Mutating a minibinder against an Actinomycetes polyketide cyclase / dehydrase

The target is a polyketide cyclase / dehydrase and lipid transport protein from Actinomycetes.

Target sequence: MSLAYVSTIIESDVDTVWSVIGDFHGLPAWVTMVRSNTPENGAGPGAVGSVRNLTLEPGGGTARERLVRYDAPARSYSYDFADEIPFPVSTYRGTIRVLPVTDSNTTFLEWYGEFDCEPAVLETMTATFRAIYSQFIEDLRQHLKGRDLAVPQA

Starting binder: MEEELKELEKQIKSLIKEFKEKLKENDSPVAKELLKILDKFENGESDIEEAFEDLLEIPFADIEDKNIRKYMFSLQRLMTKYIRLKAKINQ

Predicted complex (target, then binder):
């Protein structure tokens, strides 16, 4: 089992961050690579067993990801793929978690993937998953900036 | 099935055409290397499996442009789906 791990500080309070990322079916609102989501087998934000059937950009491809663990008090969830994994890996489980950084009222965010693959692609796949998580985190930052704009003035 | 495989191939070819246009706007060494791989595929000198292997050898850390990364993610997904489905059909 190999690990691709990213962590960072998000300059927003944990409840604001969780209100965005804690909706398993909410990716289209903040992830630029996701054009749309069609929920399957449940549509609630933490509906374990539900599938997010994503249409992606660029290219118009699809990905079906299944919610396998949701813990709202811990502000964490885990997911896998409902179909064959669209990466050269044999297993995959993704996990995202946010924690409050109380002295600054900011958020510690971690996102990681646990996977198996042939040794020949291990370095490339580790770097690929880290890059995906980092891109989504940057999308989150941009989305939160848009929400912080309340009135157009200095 | 074989209809799905043909649709995946069409999606991959369309994405490669679009990606090449993006790569031509970038003057980095990695963009030039990617262009060579994709040209080889479009010229018929490699198939999808061979192009996939060539793309996997590009260090992802060398790709700093976020838009180029998005195309690489999409190509990797579509090519993986194609290769897996083709293997199933050939069982």
């Amino acid at each position: 089992m190999s690990l691709a791990y990213v962590s960072t500080i998000i300059e927003s309070d944990v409840d604001t961050v969780w209100s965005v990322i804690g909706d398993f079916h909410g990716l289209p609102a903040w992830v630029t690579m996701v054009r749309s989501n069609t929920p399957e087998n449940g549509a609630g934000p933490g509906a374990v067993g539900s599938v997010r059937n994503l249409t992606l950009e660029p290219g118009g491809g699809t990905a079906r990801e299944r919610l396998v663990r949701y813990d709202a008090p811990a502000r964490s969830y885990s997911y896998d793929f409902a179909d064959e994994i669209p990466f050269p890996v044999s297993t995959y489980r993704g996990t995202i978690r946010v924690l409050p950084v109380t002295d600054s009222n900011t958020t510690f965010l971690e996102w990681y993937g646990e996977f198996d693959c042939e040794p020949a692609v291990l370095e490339t796949m580790t770097a690929t998953f880290r890059a995906i998580y980092s891109q989504f985190i940057e999308d989150l930052r941009q989305h939160l900036k848009g929400r912080d704009l309340a009135v157009p003035q200095a | 099935m074989e209809e799905e495989l043909k649709e995946l191939e069409k999606q991959i070819k369309s994405l490669i055409k679009e990606f090449k246009e993006k790569l031509k706007e970038n003057d980095s060494p990695v963009a030039k290397e990617l262009l060579k791989i994709l040209d080889k595929f479009e010229n018929g000198e490699s198939d999808i499996e061979e192009a996939f292997e060539d793309l996997l050898e590009i260090p992802f850390a060398d790709i700093e442009d976020k838009n180029i990364r998005k195309y690489m993610f999409s190509l990797q997904r579509l090519m993986t789906k194609y290769i897996r489905l083709k293997a199933k059909i050939n069982q």

All structures and binding effects here are computed rather than measured, so they may be mistaken.

The first design makes L15M in the binder's first helix, where the leucine rests against target P58. Predicted affinity falls sharply, and the starting binder remains the parent sequence. The model cannot place the mutant on the target with confidence. Perhaps branched leucine supports this spot in a way that flexible methionine cannot.

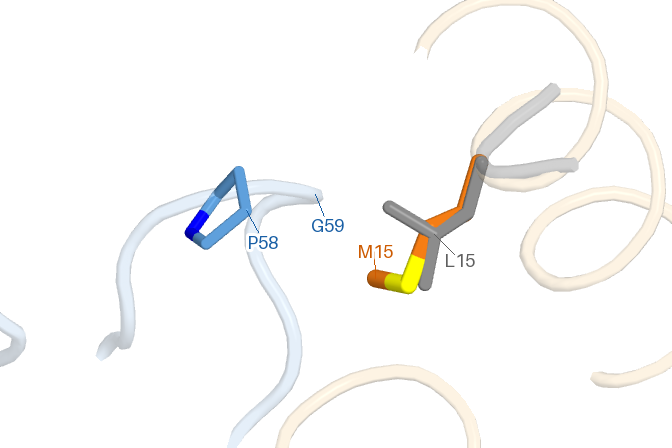
L15M is shown with target P58 and G59, with the old side chain gray, the new one orange and target residues blue. Throughout, dashed lines are the polar contacts of just the one model drawn; the text goes by what most predictions agree on, which may be fewer bonds.

K66E and R77A come together in the binder's fourth helix. K66 touches target Q135, while R77 lies across target L56, P86 and F87. The design comes out behind in the prediction and is dropped. E66 puts a negative charge near target D139, and A77 only grazes P86. Charge repulsion and lost hydrophobic contact are both plausible costs, but they cannot be separated here.

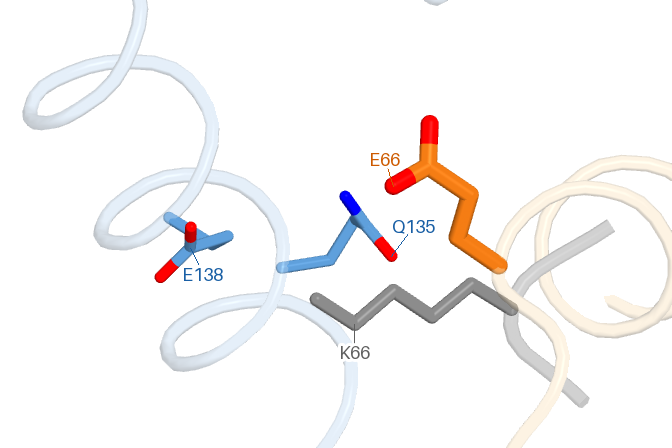
K66E is shown with target Q135 and E138.

Y71M replaces a fourth-helix tyrosine that leans on target P58. Predicted binding is reduced, so the tyrosine stays. Methionine still reaches P58, although binder K66 loses touch with target Q135. Aromatic rings often stack well against proline, and a thin side chain may be a poorer partner.

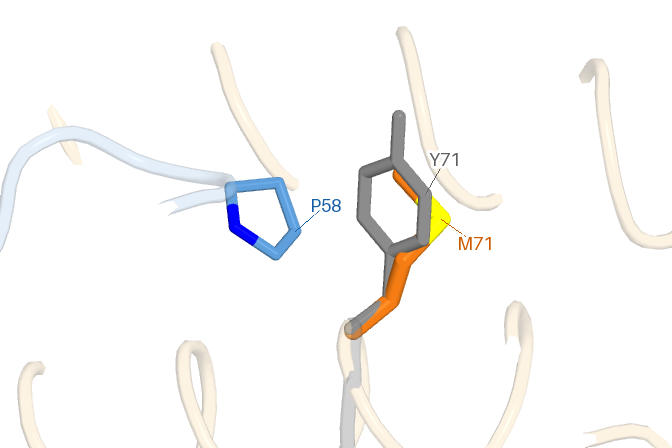
Y71M is shown with target P58.

Another design combines L15M with F52Y, in the binder's third helix. The original residues contact target P58 and P88, respectively. The pair underperforms in silico by a wide margin and is discarded. Again there is no reliable placement of the binder. L15M did this alone, so the result says little about the tyrosine.

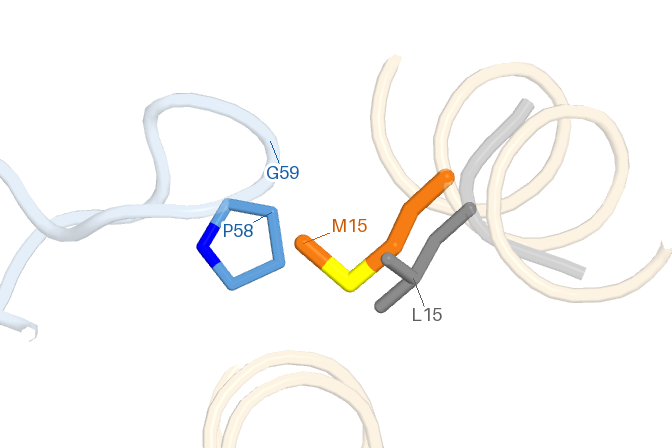
L15M is shown with target P58 and G59.

R77M changes only the arginine lying across target L56, P86 and F87. Predicted affinity rises, and this design becomes the parent sequence. Methionine touches the same residues. Since they are nonpolar, the likely benefit is keeping a side chain that can reach them without bringing a charge into a greasy patch.

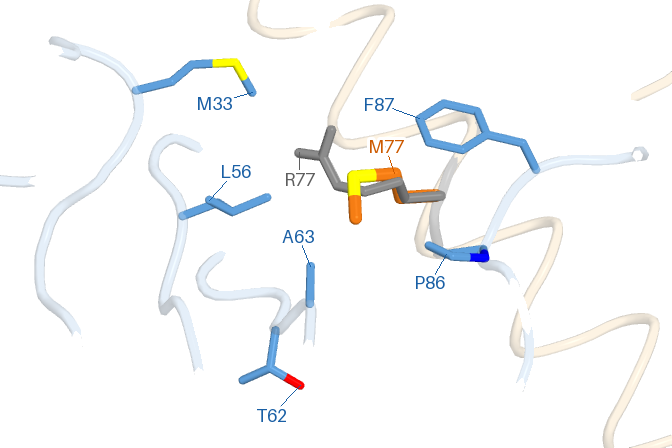
R77M is shown with target M33, L56, T62, A63, P86 and F87.

F52Y is now paired with P59N, in the binder loop after the third helix. F52 sits against target P88, and P59 has no consistent target contact. The design comes out ahead in the prediction, and both mutations are carried forward. Y52 only brushes P88, and N59 only brushes target A127, so the contacts do not explain the gain. Removing proline may let the loop relax, but neither mutation can be credited individually.

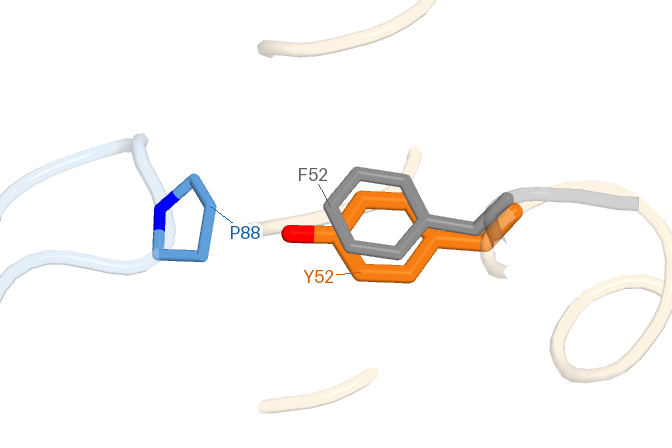
F52Y is shown with target P88.

L56M and K81R follow. Binder L56, in the third helix, hydrogen-bonds through its backbone to target T124. K81, in the fourth, hydrogen-bonds to both the backbone and side chain of target T62 and touches P86. Predicted binding is essentially unchanged, and the parent sequence stands. M56 keeps its backbone bond and adds contact with target P88, V121 and T124. R81 keeps P86 and the T62 backbone bond but loses the side-chain bond. The effects may cancel, or both may be small.

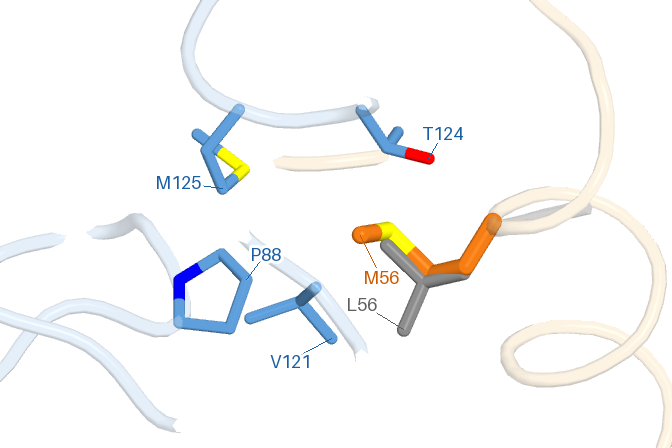
L56M is shown with target P88, V121, T124 and M125.

K81Q alone alters the same lysine beside target T62 and P86. The design performs about level with the parent sequence in silico and is not adopted. Like arginine, glutamine retains P86 and the T62 backbone bond while giving up the side-chain bond. This suggests that a long hydrogen-bond donor is enough here, with or without a charge.

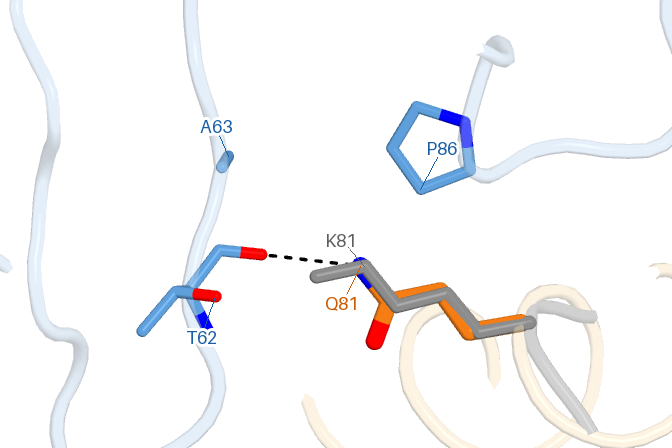
K81Q is shown with target T62, A63 and P86.

K70Y swaps a fourth-helix lysine that hydrogen-bonds to target T32 and touches M33 and Q135. Predicted affinity holds about steady, so K70 is retained. The tyrosine lies against all of these and hydrogen-bonds to target Q135 and D139. However, the T32 bond goes, as does the backbone bond from binder K66 to Q135. It looks like an even trade of polar contacts.

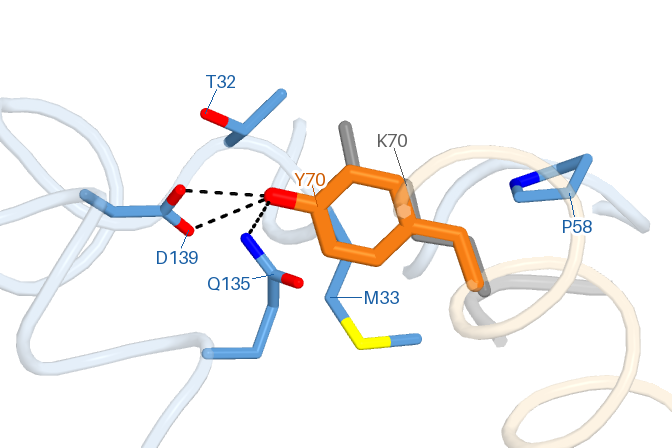
K70Y is shown with target T32, M33, P58, Q135 and D139.

L15M is next combined with M77Y. In the parent sequence, L15 touches target P58 and G59, and M77 touches target L56, A63, P86 and F87. The pair is predicted to weaken binding greatly and is left behind. M15 keeps the leucine's contacts this time, while Y77 picks up target T62 and loses F87. The ring may fit the patch poorly, but given the earlier results with L15M, the loss cannot be pinned on tyrosine.

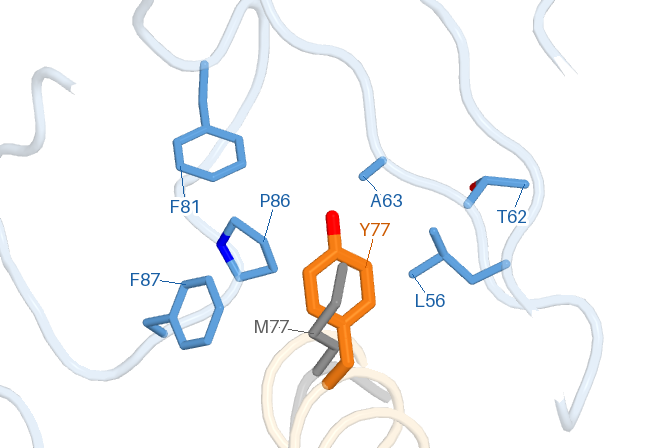
M77Y is shown with target L56, T62, A63, F81, P86 and F87.

F60A trims a binder loop residue whose ring lies on A127, T128 and A131 of a target helix. Predicted binding is improved, and the mutation joins the parent sequence. Alanine makes only faint contact with those residues. Nearby, binder F73 gains target A131 and loses F87, but that shift also occurs in designs with no predicted gain. One possibility is that the bulky ring crowds the target helix or strains the loop, and alanine relieves it.

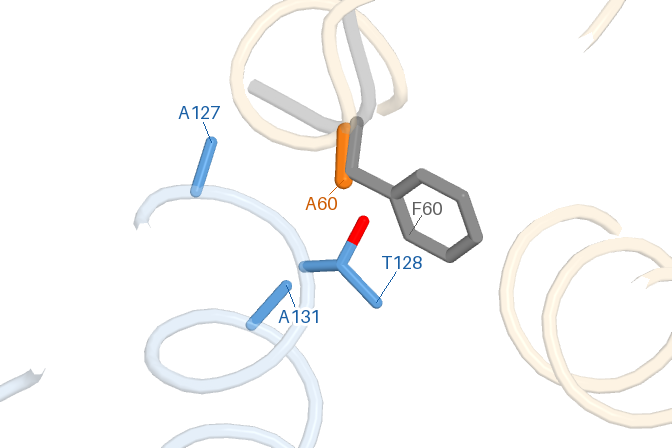
F60A is shown with target A127, T128 and A131.

L56S and A60K change the binder leucine whose backbone bonds to target T124 and the alanine that skims target A127, T128 and A131. Predicted affinity falls, and neither is kept. K60 touches and hydrogen-bonds to T128, while S56 loses the backbone bond and scarcely reaches T124. Serine may hold the helix less firmly than leucine or methionine, or lysine may bring back unwelcome bulk. The design does not distinguish these explanations.

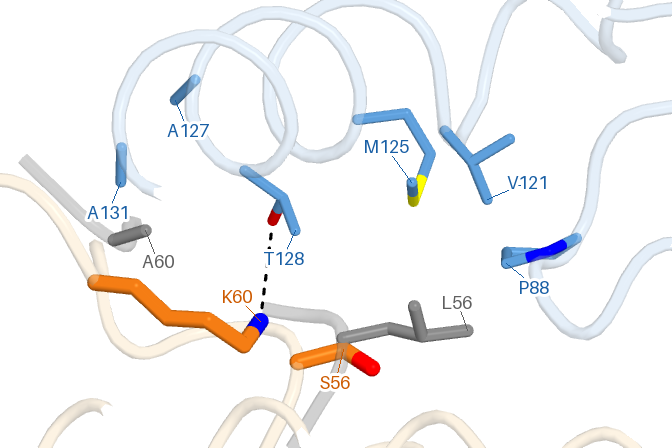
A60K and L56S are shown with target P88, V121, M125, A127, T128 and A131.

Q11F and M77I are made together. Q11, in the binder's first helix, hydrogen-bonds to the backbone of target G59, and M77 covers target L56, P86 and F87. The prediction shows no clear change, so the parent sequence stays. F11 cannot form that bond and just skims target G59 and G60, while I77 preserves methionine's contacts. Unless opposing effects cancel, the Q11 bond is dispensable and another aliphatic residue can serve at 77.

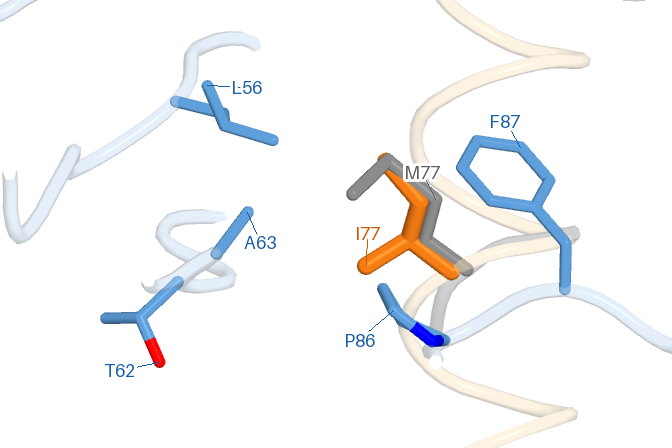
M77I is shown with target L56, T62, A63, P86 and F87.

R69Q replaces a fourth-helix arginine that hydrogen-bonds to target Q135. It comes out neither ahead nor behind in the prediction and is not carried forward. Glutamine makes a bond to the same residue, and binder K70 and F73 also come into contact with it. A neutral partner like Q135 presumably has little need for a positive charge.

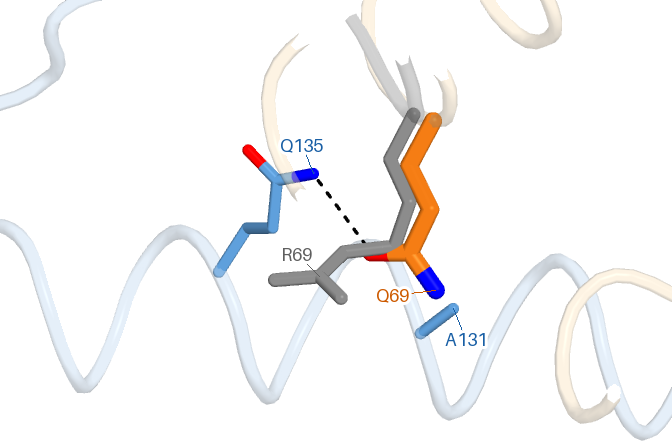
R69Q is shown with target A131 and Q135.

L78N changes a fourth-helix leucine in only light contact with target G59 and G61. Predicted binding is about unchanged, and leucine stays. Asparagine still brushes G61, and binder Q11 loses its bond to G59. Position 78 probably sits too far toward the edge of the interface to matter much.

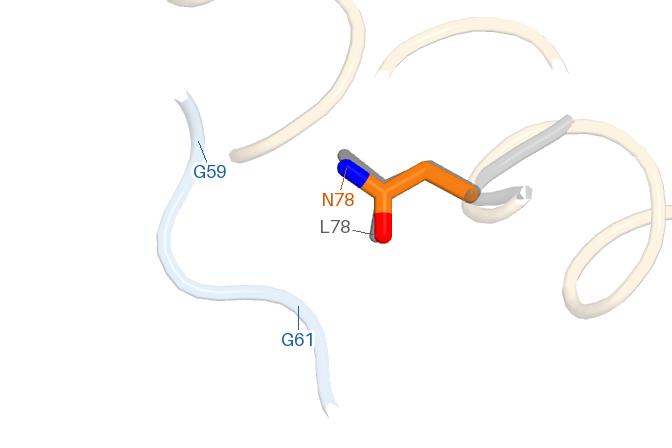
L78N is shown with target G59 and G61.

The best design overall is the one produced by F60A, carrying F52Y, P59N, F60A and R77M. It far outperforms the starting binder in silico, and its interface is modelled with confidence.

Final binder: MEEELKELEKQIKSLIKEFKEKLKENDSPVAKELLKILDKFENGESDIEEAYEDLLEINAADIEDKNIRKYMFSLQMLMTKYIRLKAKINQ

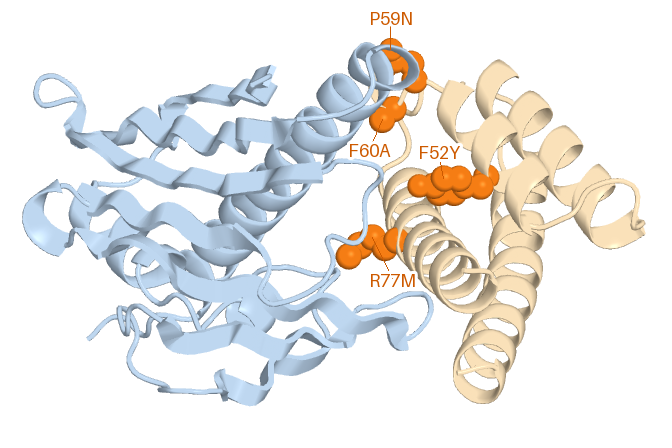
The final complex has the target in pale blue, the binder in pale orange and the side chains that differ from the start as orange spheres.

Against this target, the predictions favor an interface carried mainly by the binder's fourth helix. Position 77 prefers an uncharged aliphatic side chain against target L56, P86 and F87, with methionine best supported and isoleucine apparently tolerated. Around target P58, the predictions favor leucine at binder position 15 and tyrosine at 71. The binder loop beside target A127, T128 and A131 does best with a small residue at 60, and Y52 with N59 is favored as a pair.

Several binder residues are never mutated, so their importance is only inferred from the model. F73 lies against target M33, T128, A131 and I132, S74 bonds to the P58 backbone, and Q76 and T80 touch F87. R84 bonds to the backbone of target I85, F87 and V89, and K88 forms a salt bridge with target E84.

Binder positions 69, 70 and 81 accept other hydrogen-bonding side chains, and 78 accepts asparagine, all without predicted gain. The clearest thing to avoid is methionine at 15, followed by methionine at 71 and a return to arginine at 77 or phenylalanine at 60. Glutamate at 66, alanine or tyrosine at 77, serine at 56 and lysine at 60 are also suspect, although each appears only alongside another mutation.